Designing a nanobody against a bacterial DUF5615 domain-containing protein

The chemical problem at this site on the DUF5615 domain-containing protein is that greasy and charged side chains sit side by side. One helix presents leucine and isoleucine right next to arginine and aspartate, so a binder has to cover hydrocarbon without stranding a charge. Nothing here is measured in a lab; the structures and binding effects are all computational predictions.

The target sequence: MKIYADENIERSIVEGLRRRRIEVISARELGYHGKSDEFHIKKASELKAVILTHDVDFIKMAQEAKANHCGIIFSHPKNVTIGQCIRDVELIVSILTDEDMQNHIEFL

The starting nanobody: QVQLVESGGGLVQAGGSLRLSCAASGSLTNVNSKGWYRQAPGKERELVAAILRGGTTLYADSVKGRFTISRDNAKNTVYLQMNSLKPEDTAVYYCNFGELDPNDNYEGGVDYWGKGTPVTVSS

Structure prediction before any mutation:
């Protein structure tokens, strides 16, 4: 399972996941700052990656547009700490398949 | 010092049920997750079910609809209800508590493991 971290995901989360041998594609590292949520959903789908985001607007866009996606993991920025996010994503990657995540949203 | 104590394993006929319990024998201050792993003879240990701090439950495909994870936070206990058991479920089952280090919120934390409880499902 590949993770597409949007530009608002902390560097510490991206690095922590990579240290746990999880493949993470960072929108920030690719220079995709200022791109729309629609751009990120399309890019993650092309990469067959699950979106990791703090932004509830991804959830709204995916539901309203009824667009196919490879999965979304939502980490509430005020309720989920950096360490919680890293450990919870590790558990999701270890137990859920790419098929489990198709058009699915996991809330942390 | 924290120790995890599993119970509820044993021998059961296919189609039967077992309920596993795992309790912590010490003080845990920052538990993020609780889970059950299993290891069958000649196979690697695999995650079977987990419950996150926020209450979200996760299940491996092989047990979805048959196994239910639950917890009692007041007792620092996690449970696994195993229904419709199959011979393929035969394994040693281990509980795991993931504790976050309060001084290292980024990567820190301690995994506590039980000694395991054997489950045998006969055909």
């Amino acid at each position: 399972m590949k993770i597409y971290a949007d530009e608002n995901i902390e560097r510490s989360i991206v690095e922590g996941l990579r240290r746990r041998r999880i493949e993470v594609i960072s929108a920030r590292e690719l220079g995709y700052h200022g791109k729309s949520d629609e751009f990120h959903i399309k890019k993650a789908s092309e990469l067959k990656a699950v979106i990791l985001t703090h932004d509830v607007d991804f959830i709204k866009m995916a539901q309203e547009a009824k667009a196919n996606h490879c999965g979304i993991i939502f980490s509430h920025p005020k309720n989920v700490t950096i360490g919680q996010c890293i450990r919870d994503v590790e558990l999701i990657v270890s137990i859920l398949t790419d098929e489990d995540m198709q058009n699915h949203i996991e809330f942390l | 010092q924290v120790q995890l104590v599993e119970s509820g394993g044993g021998l059961v006929q296919a189609g039967g049920s077992l309920r596993l319990s795992c309790a912590a024998s010490g003080s845990l201050t920052n538990v993020n997750s609780k889970g059950w792993y299993r290891q069958a003879p000649g196979k690697e240990r695999e995650l079977v079910a987990a419950i996150l701090r926020g209450g979200t439950t996760l299940y491996a495909d092989s047990v979805k609809g048959r196994f239910t994870i639950s917890r009692d936070n007041a007792k620092n206990t996690v449970y696994l209800q195993m229904n419709s058991l199959k011979p393929e479920d035969t394994a040693v089952y281990y509980c795991n508590f993931g504790e976050l280090d309060p001084n290292d919120n980024y990567e820190g934390g301690v995994d506590y493991w039980g000694k395991g409880t054997p489950v045998t499902v006969s055909s």

Numbering runs sequentially along each chain, with no antibody scheme. At the start, the binder's Leu47, Leu58 and Ala60 gather around the target's Ile95, while its Asn32, Leu52, Arg53 and Leu100 meet Gln84 or Asp88 further up the same helix. Binder residues Lys64, Glu107 and Asp111 form salt bridges to the target's Asp100, Arg19 and Arg87, respectively. Each mutant is built on the best design so far, which I call the template, and compared with it. Changes are always in the binder.

The first mutant takes tyrosine 59 to histidine in CDR2 and asparagine 105 to isoleucine in CDR3, and I flag it as probably looser than the template. Position 59 only grazes the target's Ile95 and Leu96 either way. Ile105 settles against the target's Ile82, but the binder's Tyr106 leaves that residue for Glu15, Arg19 and Arg20. The new hydrophobic contact may simply displace an existing one.

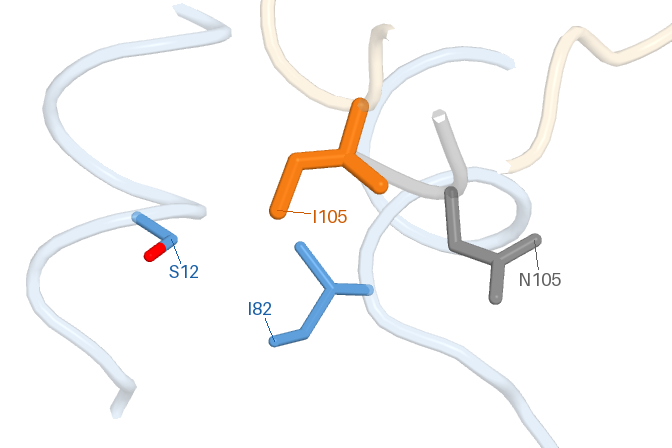
Asparagine 105 to isoleucine near the target's Ser12 and Ile82, with the old side chain gray, the new one orange and target residues blue. Here and below, any dashes link polar atoms that lie close in one sampled model; some don't hold up in repeat predictions, and the text doesn't count them.

With leucine 52 to arginine and leucine 58 to proline, both in CDR2, predicted affinity sinks far below the template's. Leu52 lies against the target's Asp88, and Leu58 covers Leu91, Ile92 and Ile95. The mutant has no reliable docked structure, so I can only infer that a long charged chain and a backbone-constraining proline are poor substitutes for this hydrophobic cover.

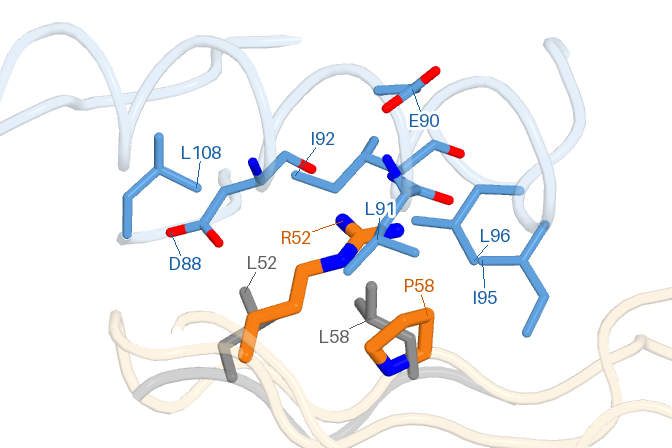
Leucine 52 to arginine and leucine 58 to proline, overlaid on the earlier pose, near the target's Asp88, Leu91, Ile92 and Ile95.

There is reason to expect that leucine 100 to phenylalanine, in CDR3, makes binding much weaker. The leucine sits against the target's Gly83 and Gln84, and the mutant cannot be placed with confidence. Glycine lets a neighbor come very close to the helix backbone, which may leave no room for a rigid ring.

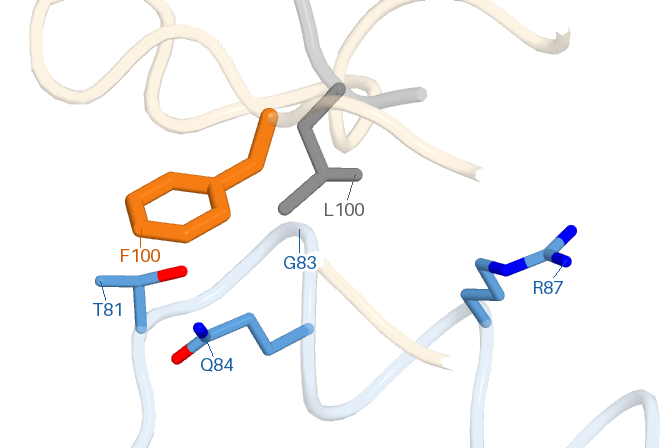
Leucine 100 to phenylalanine beside the target's Gly83 and Gln84.

The mutant with tyrosine 106 to isoleucine, in CDR3, is computed to engage the target about as strongly as the template does. Tyrosine touches the target's Ser12 and Ile82, while isoleucine keeps Ser12 and trades Ile82 for Ile86. The ring and its hydroxyl appear dispensable.

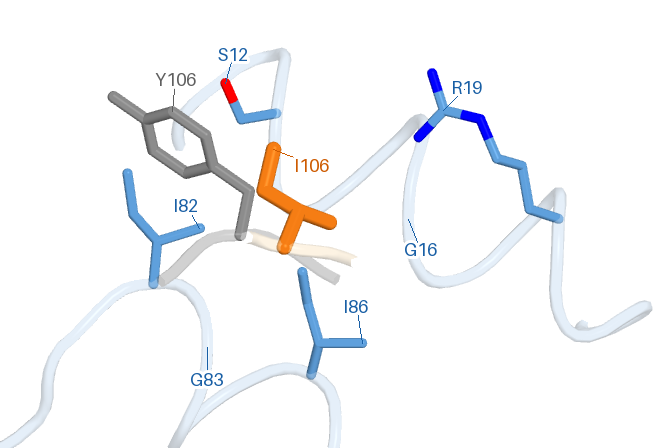
Tyrosine 106 to isoleucine among the target's Ser12, Ile82 and Ile86.

Take arginine 53 to proline in CDR2 and glycine 108 to phenylalanine in CDR3, and the prediction is that the binder will lose much of its affinity. Arg53 rests on the target's Gln84, Gly108 just brushes Arg87, and no dependable complex emerges without them. Both changes restrict backbone geometry, so either could distort its loop.

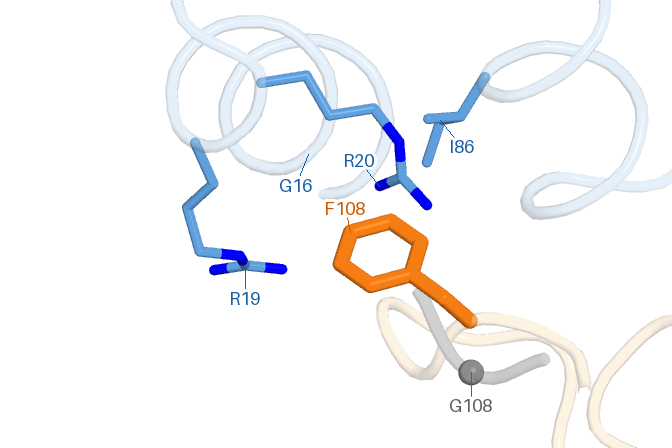
Glycine 108 to phenylalanine near the target's Arg19, Arg20 and Ile86.

The modeled complex suggests that glutamate 107 to glutamine, in CDR3, greatly loosens binding. The glutamate lies along the target's Arg19 and forms a salt bridge with it, whereas the mutant finds no convincing binding mode. Glutamine has nearly the same shape but is neutral, so the charge is very likely what matters.

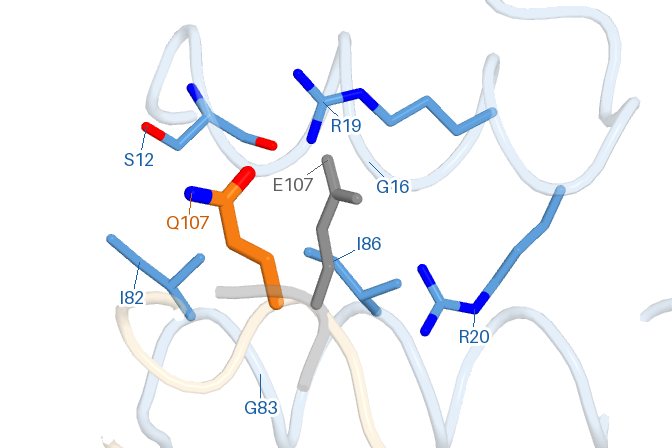
Glutamate 107 to glutamine near the target's Arg19 and Arg20.

I flag glycine 54 to arginine, in CDR2, as probably tighter than the template. Glycine makes no consistent contact, but arginine reaches the target's terminal Leu108. Next door, the binder's Arg53 gains hydrogen bonds to Gln84 and the backbone of Asn79. Arginine's long hydrocarbon stem can lie against a leucine while its tip stays wet, which may explain the gain. This mutant becomes the template.

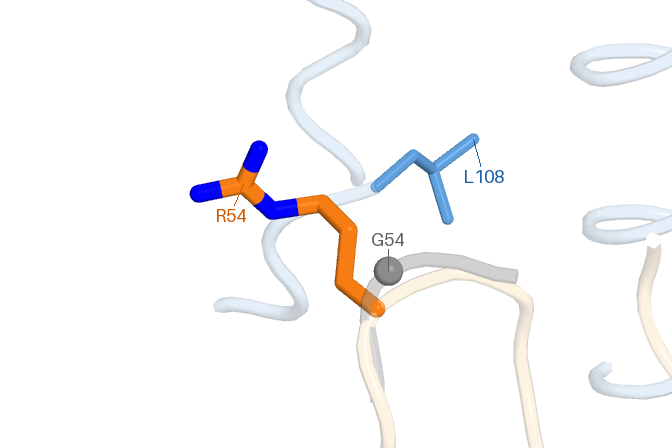
Glycine 54 to arginine beside the target's Leu108.

With tyrosine 106 to asparagine, affinity probably stays level with the template's. The tyrosine, now against the target's Ser12 and Arg19, gives way to a side chain that only skims Ser12 and Ile82. Elsewhere, the binder's Leu52 picks up Ile92, and its Arg53 swaps the Gln84 hydrogen bond for ones involving Asp88 and Leu108. Position 106 again looks tolerant, and the template keeps its tyrosine.

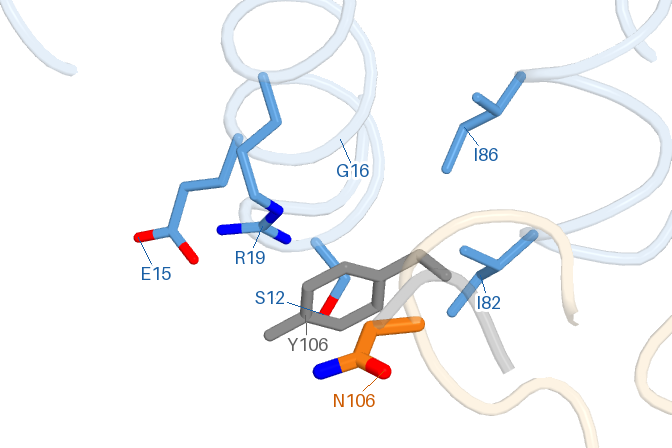
Tyrosine 106 to asparagine near the target's Ser12, Arg19 and Ile82.

There are grounds to expect far weaker binding from arginine 54 to aspartate together with glycine 98 to threonine in CDR3. In the template, Arg54 meets the target's Leu108 and Gly98 sits at the fringe of Arg87. The mutant's placement is too uncertain to read. A short acid seems a poor partner for leucine, but the threonine could be equally responsible.

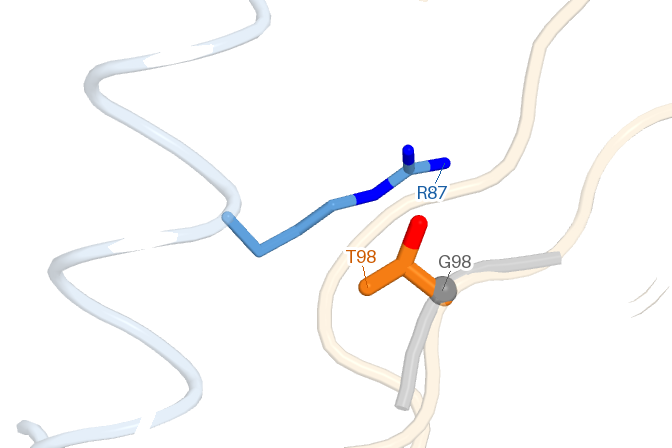
Glycine 98 to threonine, superimposed on the earlier pose, beside the target's Arg87.

A mutant combining leucine 58 to glutamate with glycine 98 to leucine is predicted to engage the target far less strongly than the template. Leu58 covers the target's Ile92 and Ile95, Gly98 hardly reaches Arg87, and the mutant gives no trustworthy structure. Burying a carboxylate against isoleucines would cost it its water with nothing in return, though Leu98 may contribute too.

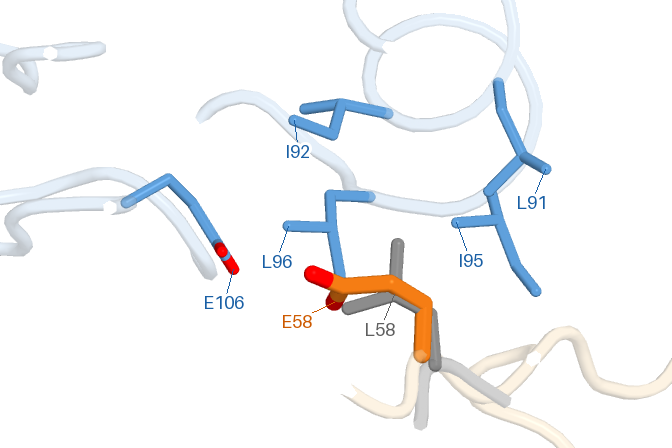
Leucine 58 to glutamate facing the target's Leu91, Ile92 and Ile95.

With alanine 50 to histidine, in CDR2, the binder will probably lose affinity. Both side chains contact the target's Leu91, and the binder's Tyr106 adds a backbone hydrogen bond to Arg20. The contacts do not explain the loss, although a polar ring may suit the leucine less well than a methyl group does.

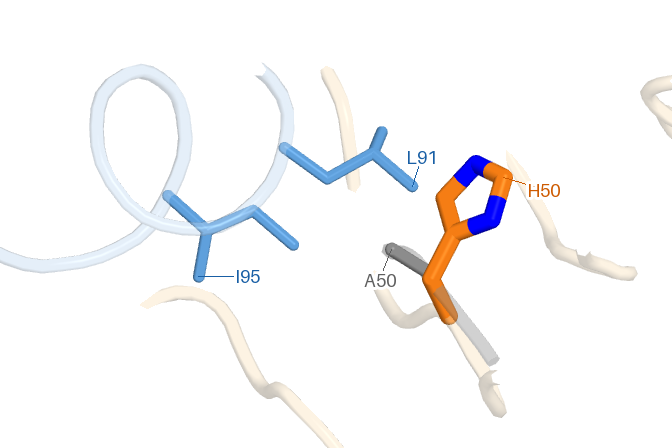
Alanine 50 to histidine next to the target's Leu91 and Ile95.

Modeling suggests that arginine 53 to asparagine plus glycine 98 to phenylalanine tightens binding. Asn53 gives up the hydrogen bond to the target's Asn79, keeps the one to Gln84 and adds one from its backbone to Asp88. Phe98 lies against Arg87, where an aromatic face could pair favorably with the positive charge. The binder's Asn32 and Ser33 also engage Arg87, and its Leu52 gains Ile92, while Tyr106 leaves Ser12. Credit cannot be divided between the changes, and both go into the template.

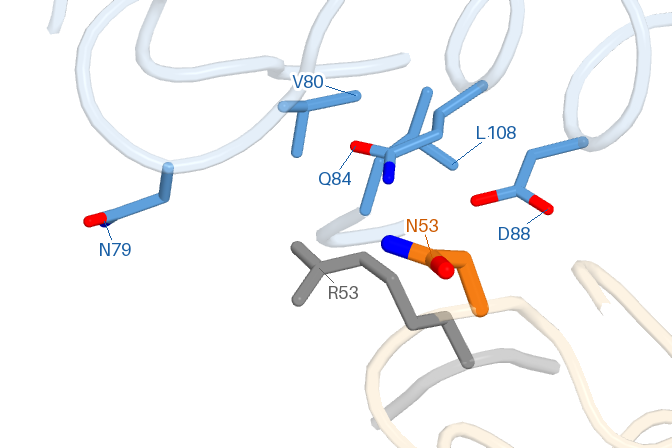
Arginine 53 to asparagine near the target's Asn79, Gln84 and Asp88.

I flag leucine 52 to tyrosine, with aspartate 104 to histidine in CDR3, as probably much looser than the template. Leu52 now fits among the target's Asp88, Leu91 and Ile92, while Asp104 only brushes Thr81 and Gly83. The mutant does not dock convincingly. Crowding at 52 is my guess, since that position is the more enclosed.

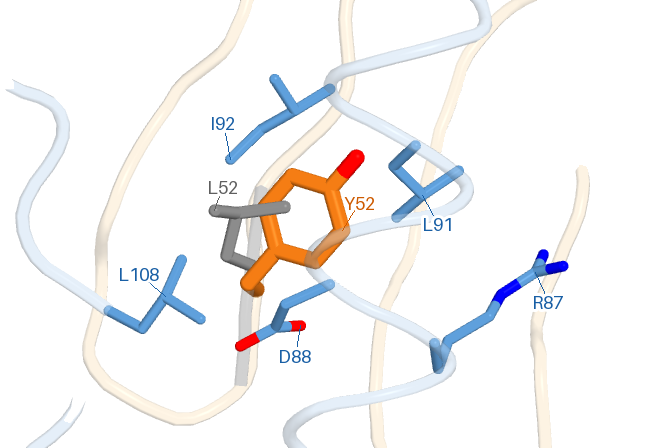
Leucine 52 to tyrosine, placed on the earlier pose, among the target's Asp88, Leu91 and Ile92.

For serine 33 to arginine, in CDR1, computed affinity drops far below the template's. Serine hydrogen-bonds to the target's Arg87, and the mutant has no settled position on the target. Putting a bulky cation beside that arginine likely brings both repulsion and crowding.

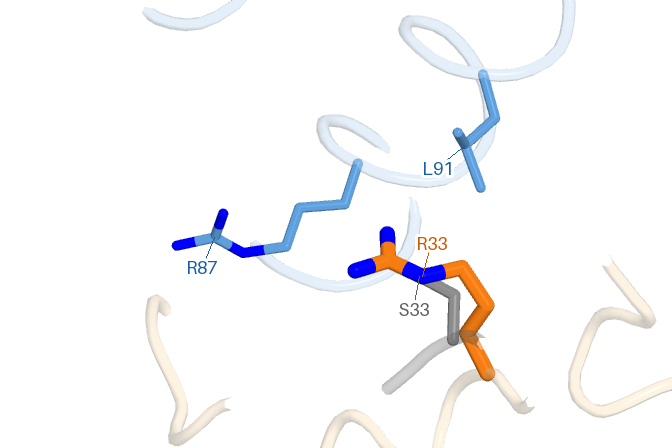
Serine 33 to arginine near the target's Arg87 and Leu91.

There is reason to expect stronger binding from lysine 34 to tyrosine in CDR1 with threonine 56 to valine in CDR2. Position 34 makes no lasting target contact before or after. Valine loses threonine's hydrogen bond to the backbone of the target's Phe107 and only grazes Glu106 and Phe107. The binder's Leu58 also lets go of Leu91, and its Ala60 of Ile95, so the contacts leave the gain unexplained. Both changes are carried into the template.

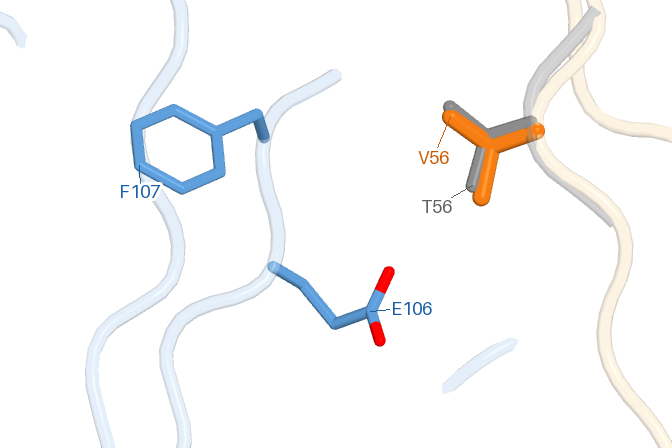
Threonine 56 to valine beside the target's Glu106 and Phe107.

The mutant with leucine 52 to isoleucine and asparagine 53 to serine is modeled as engaging the target about as strongly as the template. Isoleucine keeps the contacts with the target's Asp88, Leu91 and Ile92. Serine drops Gln84 but adds a side-chain hydrogen bond to Asp88. The binder's Leu47, Leu58 and Ala60 gain hydrophobic contacts as its Arg54 leaves Leu108. These trades seem to cancel, and the template stands.

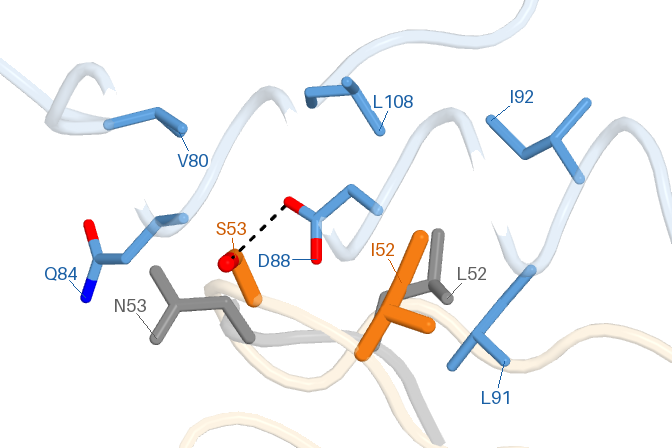
Leucine 52 to isoleucine and asparagine 53 to serine near the target's Gln84, Asp88, Leu91 and Ile92.

With asparagine 32 to alanine in CDR1 and phenylalanine 98 to leucine, the binder is expected to lose a great deal of affinity. Asn32 touches the target's Gln84 and Arg87, and alanine holds neither. Leu98 still meets Arg87, but without an aromatic face. Either loss could matter, and both thin the cover around that arginine.

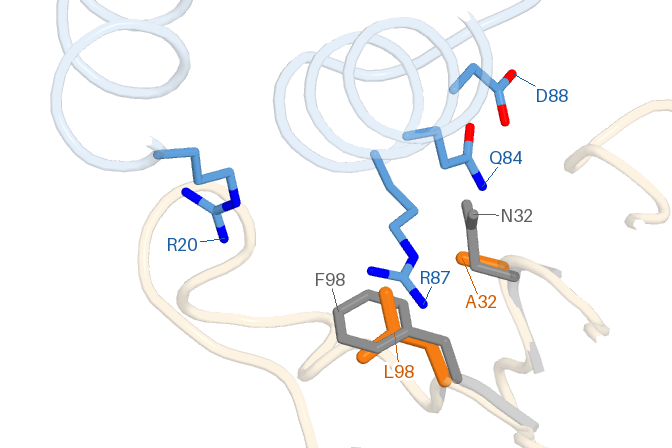
Asparagine 32 to alanine and phenylalanine 98 to leucine around the target's Gln84 and Arg87.

The model suggests that leucine 52 to phenylalanine with glutamate 107 to serine loosens binding sharply. The template's Leu52 nestles against the target's Asp88, Leu91 and Ile92, and its Glu107 pairs with Arg19. No credible complex remains. Since neutralizing 107 alone is already predicted to be very costly, this says little about the phenylalanine.

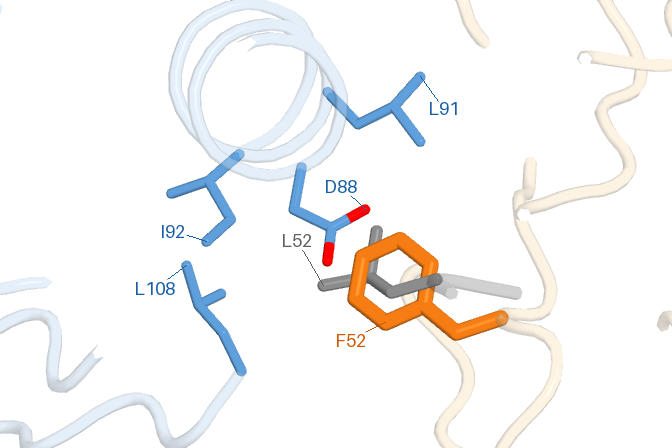
Leucine 52 to phenylalanine among the target's Asp88, Leu91 and Ile92.

The best design overall carries lysine 34 to tyrosine, arginine 53 to asparagine, glycine 54 to arginine, threonine 56 to valine and glycine 98 to phenylalanine. It is predicted to bind far better than the start, with a confidently modeled interface.

Its sequence: QVQLVESGGGLVQAGGSLRLSCAASGSLTNVNSYGWYRQAPGKERELVAAILNRGVTLYADSVKGRFTISRDNAKNTVYLQMNSLKPEDTAVYYCNFFELDPNDNYEGGVDYWGKGTPVTVSS

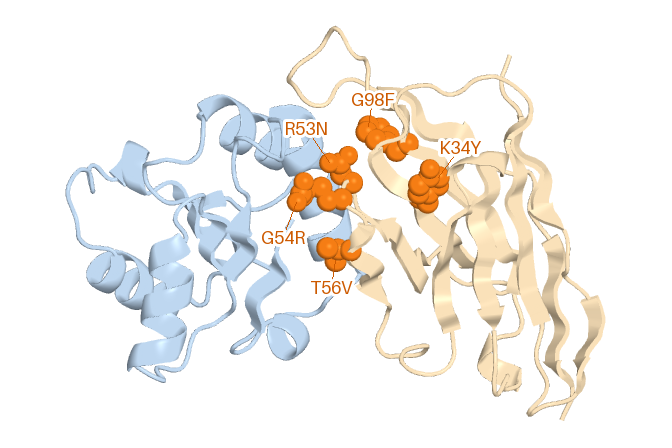
The whole final complex, with the target pale blue, the binder pale orange and side chains that differ from the start as orange spheres.

So what does this target want? The predictions favor aliphatic side chains over its Leu91, Ile92 and Ile95, supplied by the binder's Leu47, Leu58 and a leucine or isoleucine at 52, with a small alanine at 50. They favor an acid at binder position 107 for the target's Arg19. The target's Arg87 is surrounded by the binder's Asn32, Asn96, Phe98 and Asp111. Near the target's Gln84 and Asp88, the best design uses leucine at 100 and a small hydrogen-bonding residue at 53, while Arg54 extends the interface to Leu108. Binder position 106 is forgiving.

The predictions argue against neutralizing 107, or putting arginine at 33, histidine at 50 or phenylalanine at 100. On the weaker evidence of paired changes, they also disfavor rings or arginine at 52, glutamate at 58, proline at 53 or 58, and threonine or leucine at 98.